# Fitting a minibinder to a clamp loader small subunit

The surface in question is a mostly helical patch on the clamp loader small subunit of Shirahamavirus PTm1. Leucine, isoleucine, methionine, valine and alanine side chains form a hydrophobic stretch, with charged and polar residues nearby. A 91-residue minibinder covers it with two helices.

Target sequence: MNNQNELIDQIDYFPFLRAFWSTDGTYERLTNRAKQAHIRNLWQLLSRDQPQIMQMLNKEYNVAVMDAIHEASKHANRQPQYCYIKARPKNSKTLDRIKKFSPWVVNEFRTSNNLDLKDYEFFCDIEPDLVIASMDAIEKTLQQVKKPKKTKR

Starting binder: MRRRAFLRLKRELLEEFRRNLEEARERLSREFGKSSAFERFFNAIAQLAAEFFVESLSGLFTEEEMREIREEVMEIVEEFRERVREYVESQ

Modelled complex:
């Protein structure tokens, strides 16, 4: 059970995004420091999906503005997949790559980011390249990279 | 039966949207006061909230029902924009 008085001074990006669109009180426990660590990434994500609207904010990264976006959007019965605008073309290579990660790698990624299966599926939809990069790094760590590094000339 | 249920659900959803937008307005007003920054940020956030709200209902309603919802969402947004402008321009 979450402690409403306990502040969260550090949070990883995927749990931050879950908190941003959640109504479970986690976002309200985040310190300004924790939020500022992700404000540029959040702005980039929102600008990708709503570029004309986000231009009105003109990269004026401000936690109070971030808080207001959270407040305005948290009770719209919003699922994270709603942020995935279908204007994006289907990328079969990305989908194929995601399917090929072993259950061990996927489980480690989910555990280290505190993501349930629905959260995982959501982040695969909205941030597939970041999910792939994270799972590629985990895969290398678990398998110990065997390929030689590029040789210098 | 479907129409009556839709009208009741729509009213409840729009009331929730209005409450959320009011909370955002209060938070921005507290931070920025009577300033053009408050108005500019609120206008952007209201548009984002409208887009998120409409998208969150995708697939749950007919095209006709969604058109009604979008129109009424935008009416609420314009109501708030006028309130914010009047506040910022007041002495």

At the start, the binder's first helix runs along the target from A64 to H75, while its second meets target residues including I53, M54, L57 and I69. Each candidate makes one or two changes to the current lead, the best binder so far, and is judged against it. All structures and outcomes here are computed predictions, and real binding may differ.

## The acidic edge and the hydrophobic stretch

With E to R at position 23 and R to K at position 27, is the binder predicted to hold the target more tightly than the starting design?

Result: Yes, it is predicted to bind far more tightly. Binder E23 sits close to another negative charge, target E71, and arginine replaces that pairing with a packing contact. Binder K27 still lies against target D67 and E71, though without the salt bridges of R27. Relief of charge repulsion is a plausible cause, but the two changes are not separated. Both carry forward into the new lead.

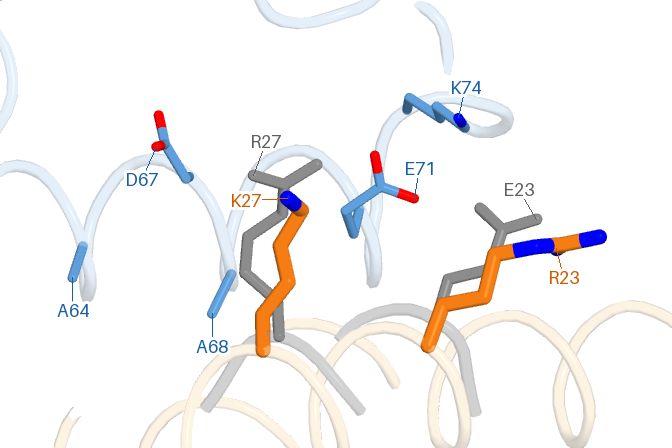
E to R at position 23 and R to K at position 27, with old side chains gray, new ones orange, and target residues including D67 and E71 blue. These views use one predicted model apiece and draw its polar contacts as dashes; the discussion ignores those that don't recur across predictions.

Does F to Q at position 32 gain or lose predicted affinity?

Result: It loses predicted affinity. Binder F32 rests on target V65, whereas glutamine leaves that valine and only grazes target N62. A salt bridge appears between binder R23 and target E71, but apparently cannot make up for the lost hydrophobic contact. The lead keeps F32.

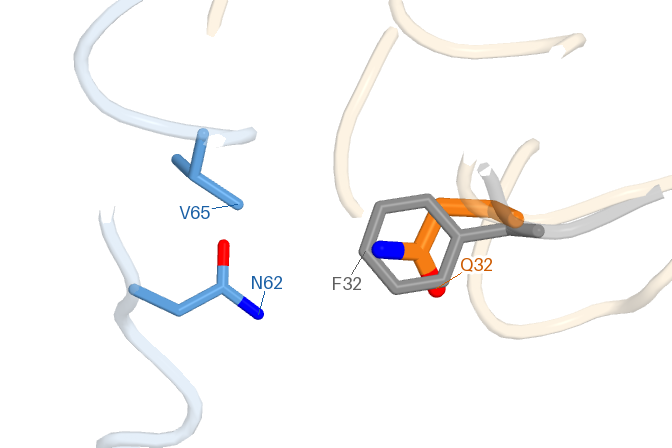
F to Q at position 32, beside target N62 and V65.

Is the candidate with A to I at position 44 expected to be a poorer binder?

Result: No, it is expected to be a better one. Both side chains touch target M56 and L57, but the larger isoleucine probably fills the space against these hydrophobic residues more completely. Elsewhere, binder R23 forms a salt bridge with target E71 and moves near the positive target K74. This candidate becomes the current lead.

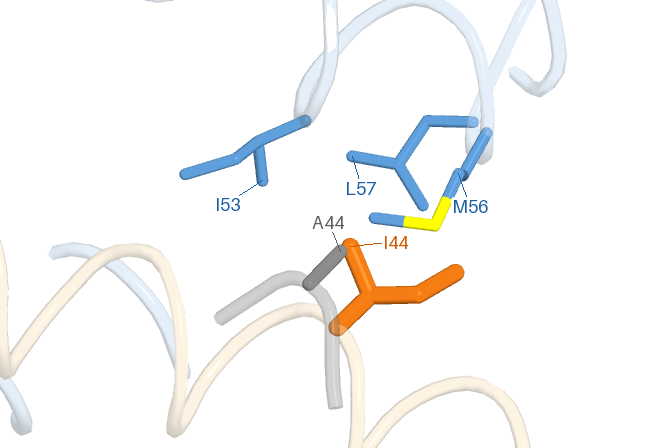
A to I at position 44, facing target I53, M56 and L57.

## The charged rim

How do E to M at position 16 and E to Y at position 31 fare together: better, worse or equivalent?

Result: A far worse binder, by prediction. Binder M16 stays against target H75 but cannot keep the glutamate's salt bridge to target R78. Binder Y31 touches target A64, as E31 does. The binder also shifts on the target, and its R23 loses the bridge to target E71. Neither change can be blamed alone, and both are dropped.

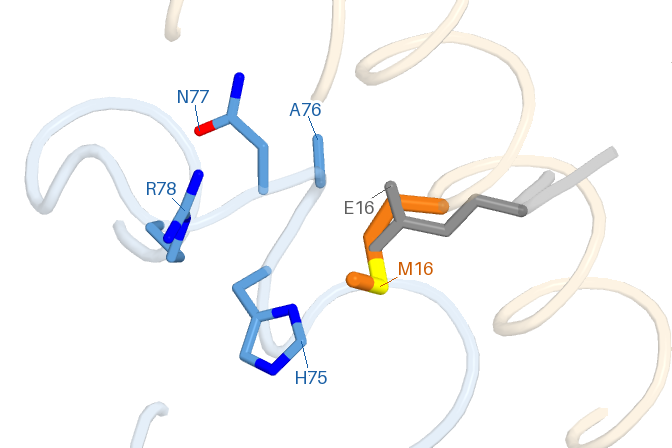
E to M at position 16, near target H75 and R78.

Do K to G at position 27 and R to K at position 40 bring a gain in modelled affinity?

Result: No, they sharply reduce modelled affinity. Glycine gives up binder K27's contact with target D67, and it generally destabilizes helices. Binder R40 hydrogen-bonds to the backbone of target M56 and pairs with target E60; lysine has the same charge but only brushes M56. The pose moves, the bridge from binder R23 to target E71 breaks, and the lead stands.

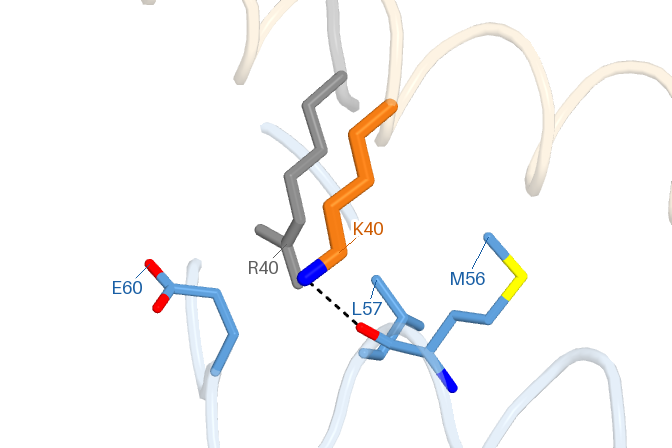
R to K at position 40, beside target M56, L57 and E60.

## The middle of the second helix

Are L to I at position 48 and E to D at position 55 a predicted improvement?

Result: No, they are a large step backward in predicted binding. Binder L48 reaches target Q50, I53, M54 and I69, while isoleucine, which branches closer to the backbone, keeps only I53 and I69. Binder D55 remains near the like-charged target D49. Poorer fit at position 48 is a likely explanation, although aspartate is also a weaker helix former. Neither change is kept.

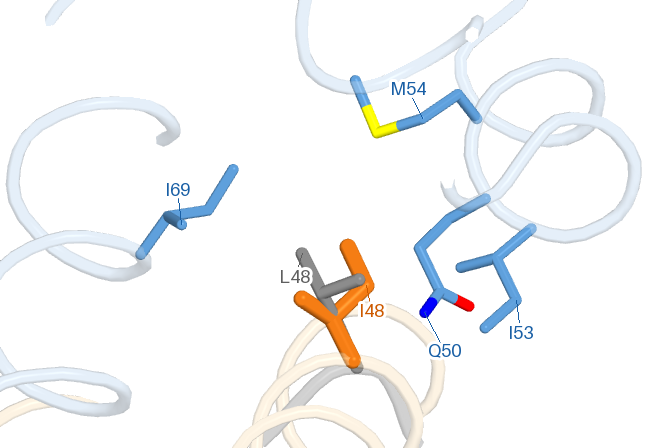
L to I at position 48, among target Q50, I53, M54 and I69.

Does L to Y at position 48 make the modelled binding tighter?

Result: No, modelled binding is much weaker. Tyrosine retains target Q50, I53 and I69 but loses M54, and the binder shifts. New contacts form, including a hydrogen bond from binder E51 to target Q50, yet binder R40 loses its bonds to target M56 and E60, and binder I44 leaves target L57. The ring seems too bulky for a site that leucine fits, and L48 stays.

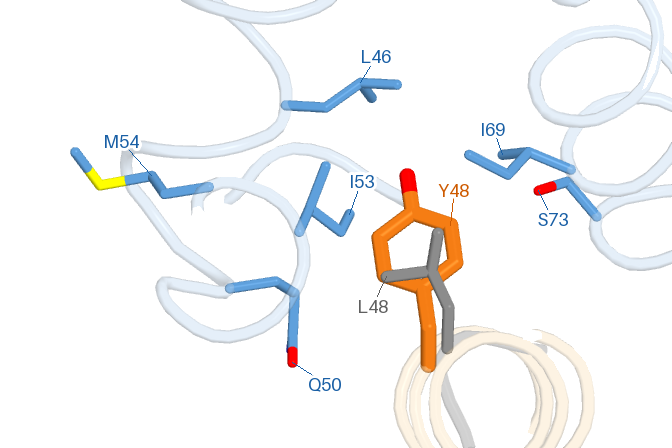
L to Y at position 48, with target residues including Q50, I53, M54 and I69.

With I to F at position 45 and Q to Y at position 47, is affinity expected to rise or fall?

Result: It is expected to fall steeply. In the lead, binder I45 nestles against target V65, A68 and I69, and binder Q47 lies on target I53. The candidate cannot be placed reliably on the target, so its contacts are unknown. Crowding by the aromatic rings is one possibility. The lead is unchanged.

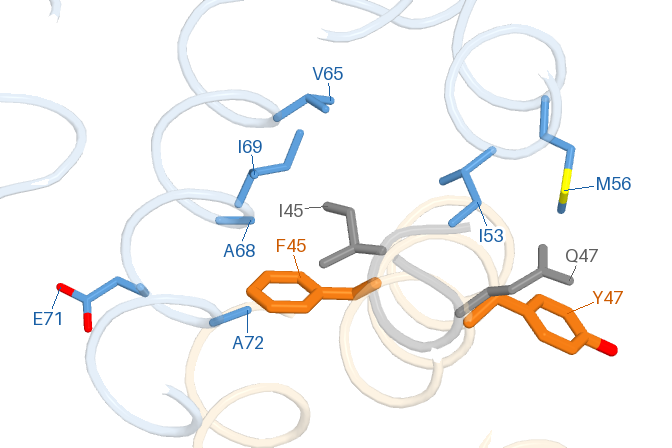
I to F at position 45 and Q to Y at position 47, with target residues including I53, V65, A68 and I69.

## The flanks of the hydrophobic stretch

Do K to Q at position 27 and E to K at position 51 make a poorer binder in the prediction?

Result: Yes, the predicted binder is far poorer. Binder Q27 still touches target D67, and binder K51 keeps the contact with target Q50 while adding I53. These contacts do not explain the loss, though removing a positive charge beside target D67 may contribute. Both changes are discarded.

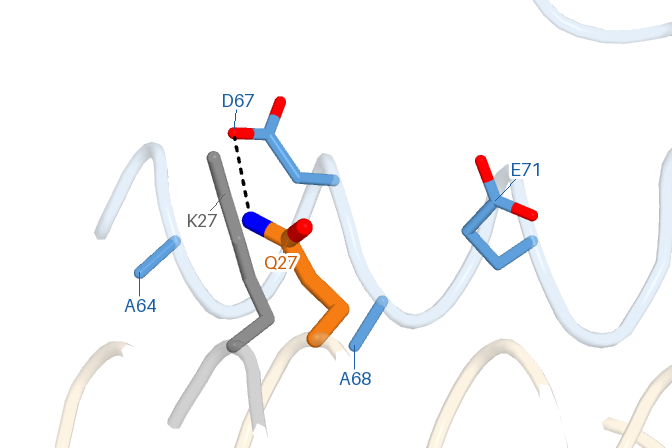
K to Q at position 27, near target D67 and E71.

Is the candidate with E to D at position 16 and F to Y at position 52 better, worse or equivalent?

Result: About equivalent in predicted binding. The shorter binder D16 loses both target H75 and the salt bridge to target R78. Binder Y52 keeps target L46 and Y84 and trades S73 for I85. The bridge from binder R23 to target E71 also disappears, suggesting that neither salt bridge is indispensable here. The lead stays as it is.

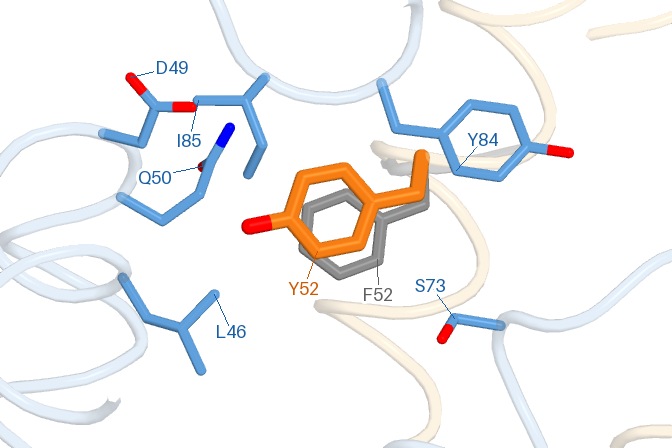
F to Y at position 52, near target L46, S73, Y84 and I85.

Do K to G at position 27 and R to Y at position 40 raise the computed affinity?

Result: No, they lower the computed affinity. Binder G27 again loses target D67, and binder R23 its bridge to target E71. Binder Y40 keeps a hydrogen bond to the backbone of target M56 but cannot form a salt bridge with E60. That surviving bond may be why the loss is smaller than with G27 and K40. Neither change carries forward.

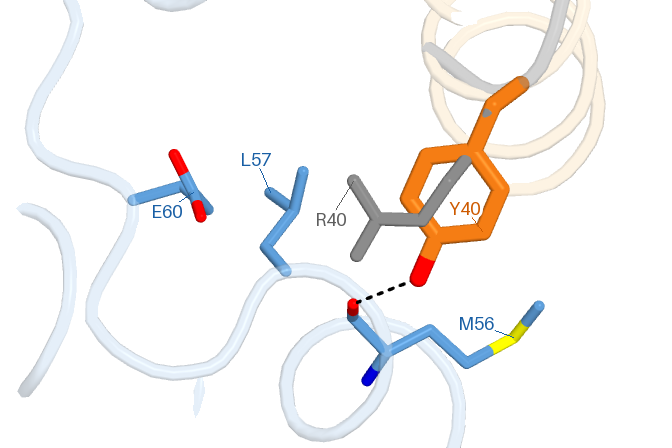
R to Y at position 40, beside target M56, L57 and E60.

Are N to S at position 20 and F to L at position 52 expected to improve on the current lead?

Result: Yes, predicted binding improves. Binder S20 keeps the asparagine's contact with target A72 and lets go of H75. Binder L52 keeps target Y84 and gives up L46 and S73. Both side chains are smaller and touch less of the target, so the contacts offer no clear reason for the gain. The pair enters the new lead together.

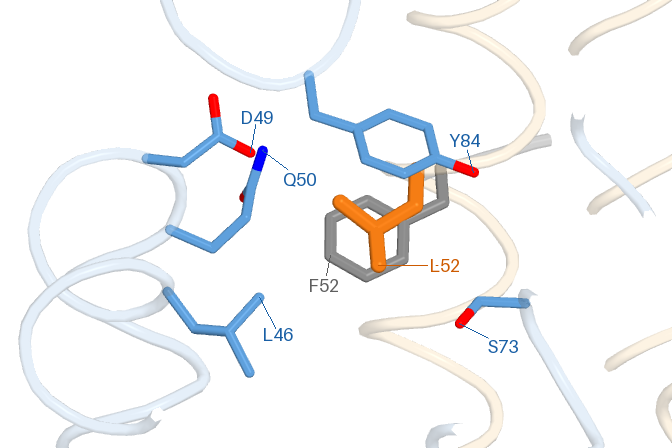
F to L at position 52, near target L46, S73 and Y84.

Is the binder predicted to grip more tightly with R to Y at position 23?

Result: No, predicted binding is far weaker. In this lead, binder R23 makes a salt bridge with target E71 and a hydrogen bond to target H75, whereas tyrosine merely leans on E71. Binder A24 also leaves target A68, and binder R40 loses its bond to the target M56 backbone, although binder K27 gains a bridge to target D67. The site appears to favor a long, positive hydrogen-bond donor. R23 stays.

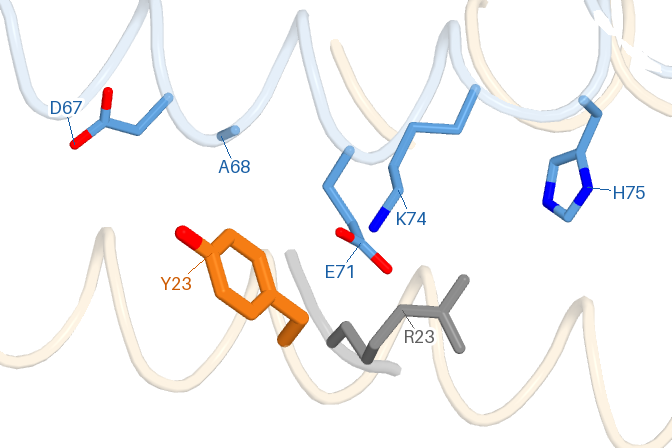
R to Y at position 23, near target E71, K74 and H75.

## The hydrophobic face of the second helix

Does I to A at position 44 gain or lose modelled affinity?

Result: It loses a great deal of modelled affinity. Alanine still touches target M56 and L57, but binder R40 loses its salt bridge to target E60 and binder I45 slips off target V65. This agrees with the earlier gain from the opposite change, and suggests that isoleucine's bulk helps seat its neighbors. The lead keeps I44.

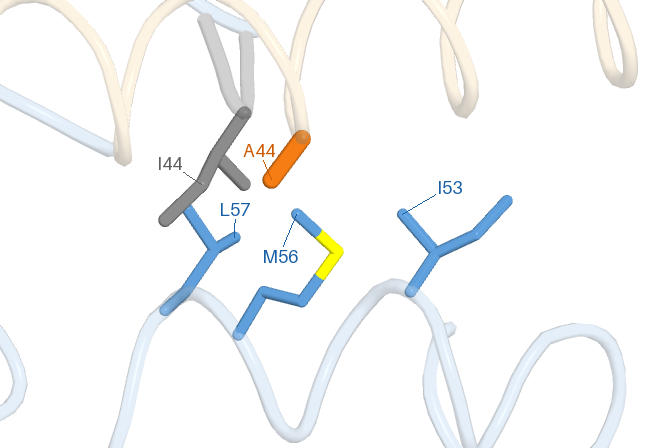
I to A at position 44, facing target I53, M56 and L57.

Is a candidate with I to A at position 45 and L to R at position 48 predicted to be a poorer binder?

Result: Yes, it is predicted to be much poorer. The lead's I45 and L48 together cover target Q50, M54, V65, A68 and I69, and without them no dependable binding arrangement emerges. Alanine probably leaves a gap while arginine brings charge onto a largely nonpolar surface, but their effects cannot be separated. Both are dropped.

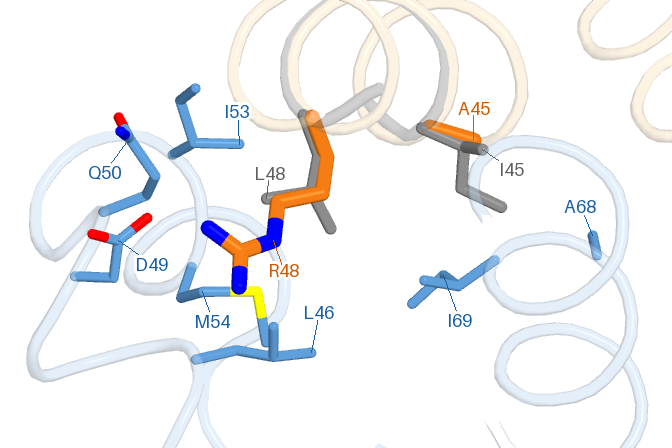
I to A at position 45 and L to R at position 48, with the candidate laid onto the earlier design's pose near target I53, M54, A68 and I69.

Where do I to A at position 44 and L to F at position 52 leave the binder: better, worse or equivalent?

Result: Worse, according to the prediction. Binder A44 keeps target M56 and L57, but binder I45 again loses target V65. Binder F52 exchanges target Y84 for W21, L46, S73 and R78, and binder E55 loses a hydrogen bond to target Q50. The drop is milder than with A44 alone, so phenylalanine may partly compensate, which cautions against crediting L52 alone for the earlier gain. The lead holds.

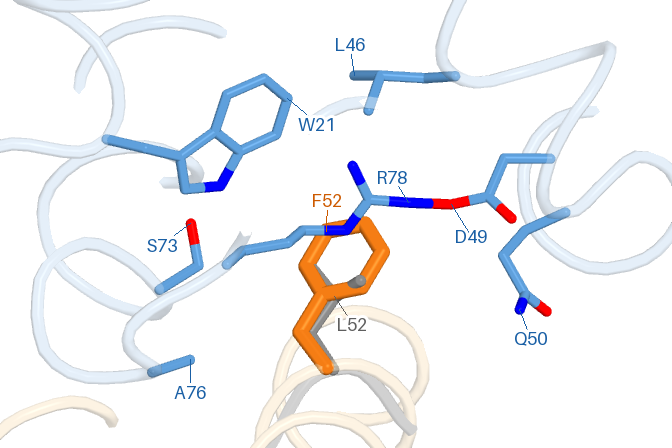
L to F at position 52, with the old binder laid onto the new pose near target W21, L46, S73 and R78.

## Around target A64 and V65

Do F to L at position 41 and Q to A at position 47 add predicted affinity?

Result: No, predicted affinity is essentially unchanged. Binder L41 keeps target V65 but loses the phenylalanine's contacts with target L57 and E60. Binder A47 scarcely reaches target I53, on which glutamine rests, and binder I45 loses target V65. These contacts seem dispensable in this combination. The lead retains F41 and Q47.

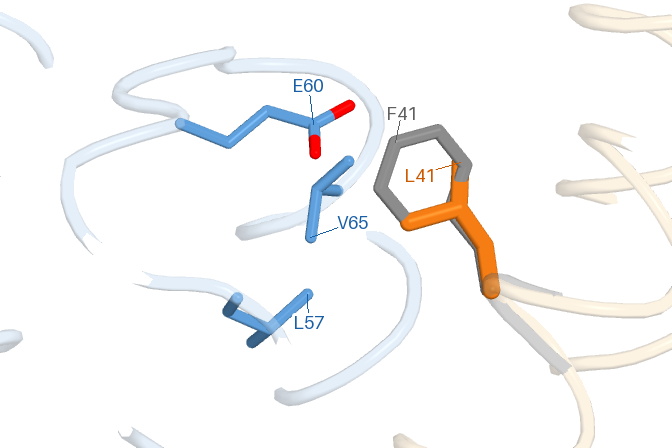
F to L at position 41, with the old binder laid onto the new pose beside target L57, E60 and V65.

Is E to S at position 31 an improvement in expected binding?

Result: No, expected binding is on par with the lead. Binder E31 lies against target A64, which serine only skims. An alanine side chain offers glutamate no polar partner, so there is probably little to lose. E31 is retained.

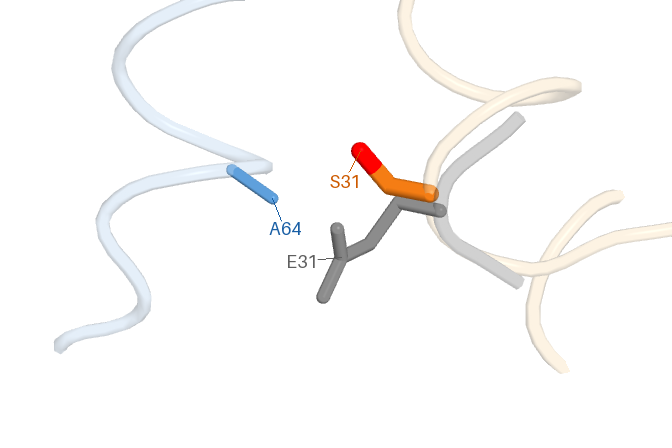
E to S at position 31, beside target A64.

## The whole interface

The best design overall carries E to R at position 23, R to K at position 27, A to I at position 44, N to S at position 20 and F to L at position 52. It is predicted to bind far better than the start, and its interface is modelled with confidence.

Final binder: MRRRAFLRLKRELLEEFRRSLERAREKLSREFGKSSAFERFFNIIAQLAAELFVESLSGLFTEEEMREIREEVMEIVEEFRERVREYVESQ

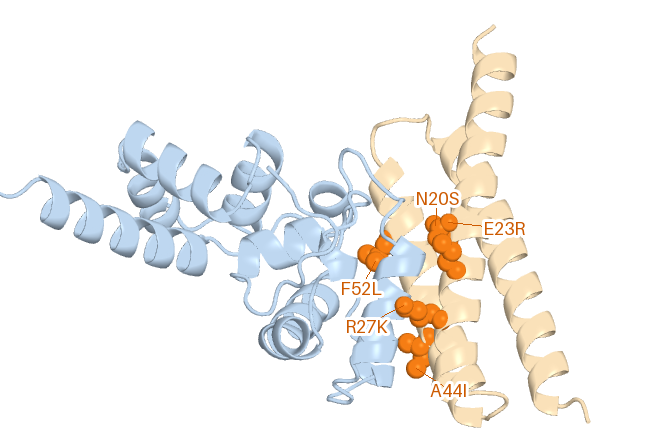
The whole final complex, with the target pale blue, the binder pale orange, and side chains that differ from the start as orange spheres.

The predictions favor a closely fitted aliphatic center: binder I44 against target M56 and L57, binder I45 against target V65, A68 and I69, and binder L48 reaching target M54 and I69. Single changes support isoleucine over alanine at 44, leucine over tyrosine at 48, and phenylalanine over glutamine at 32, beside target V65. The case for I45 rests on its contacts and on paired changes.

Around that center, they favor arginine at binder position 23, facing target E71 and H75. Lysine at 27 and arginine at 40 look worth keeping, although they only ever change in pairs, and serine at 20 with leucine at 52 is favored as a combination. There is room for serine at 31, for leucine at 41 with alanine at 47, and, in an earlier lead, for aspartate at 16 with tyrosine at 52.

The predictions argue against shrinking the central side chains, putting aromatic bulk or charge among them, replacing binder F32 with a polar residue, or removing the positive charges that face the target's acidic edge.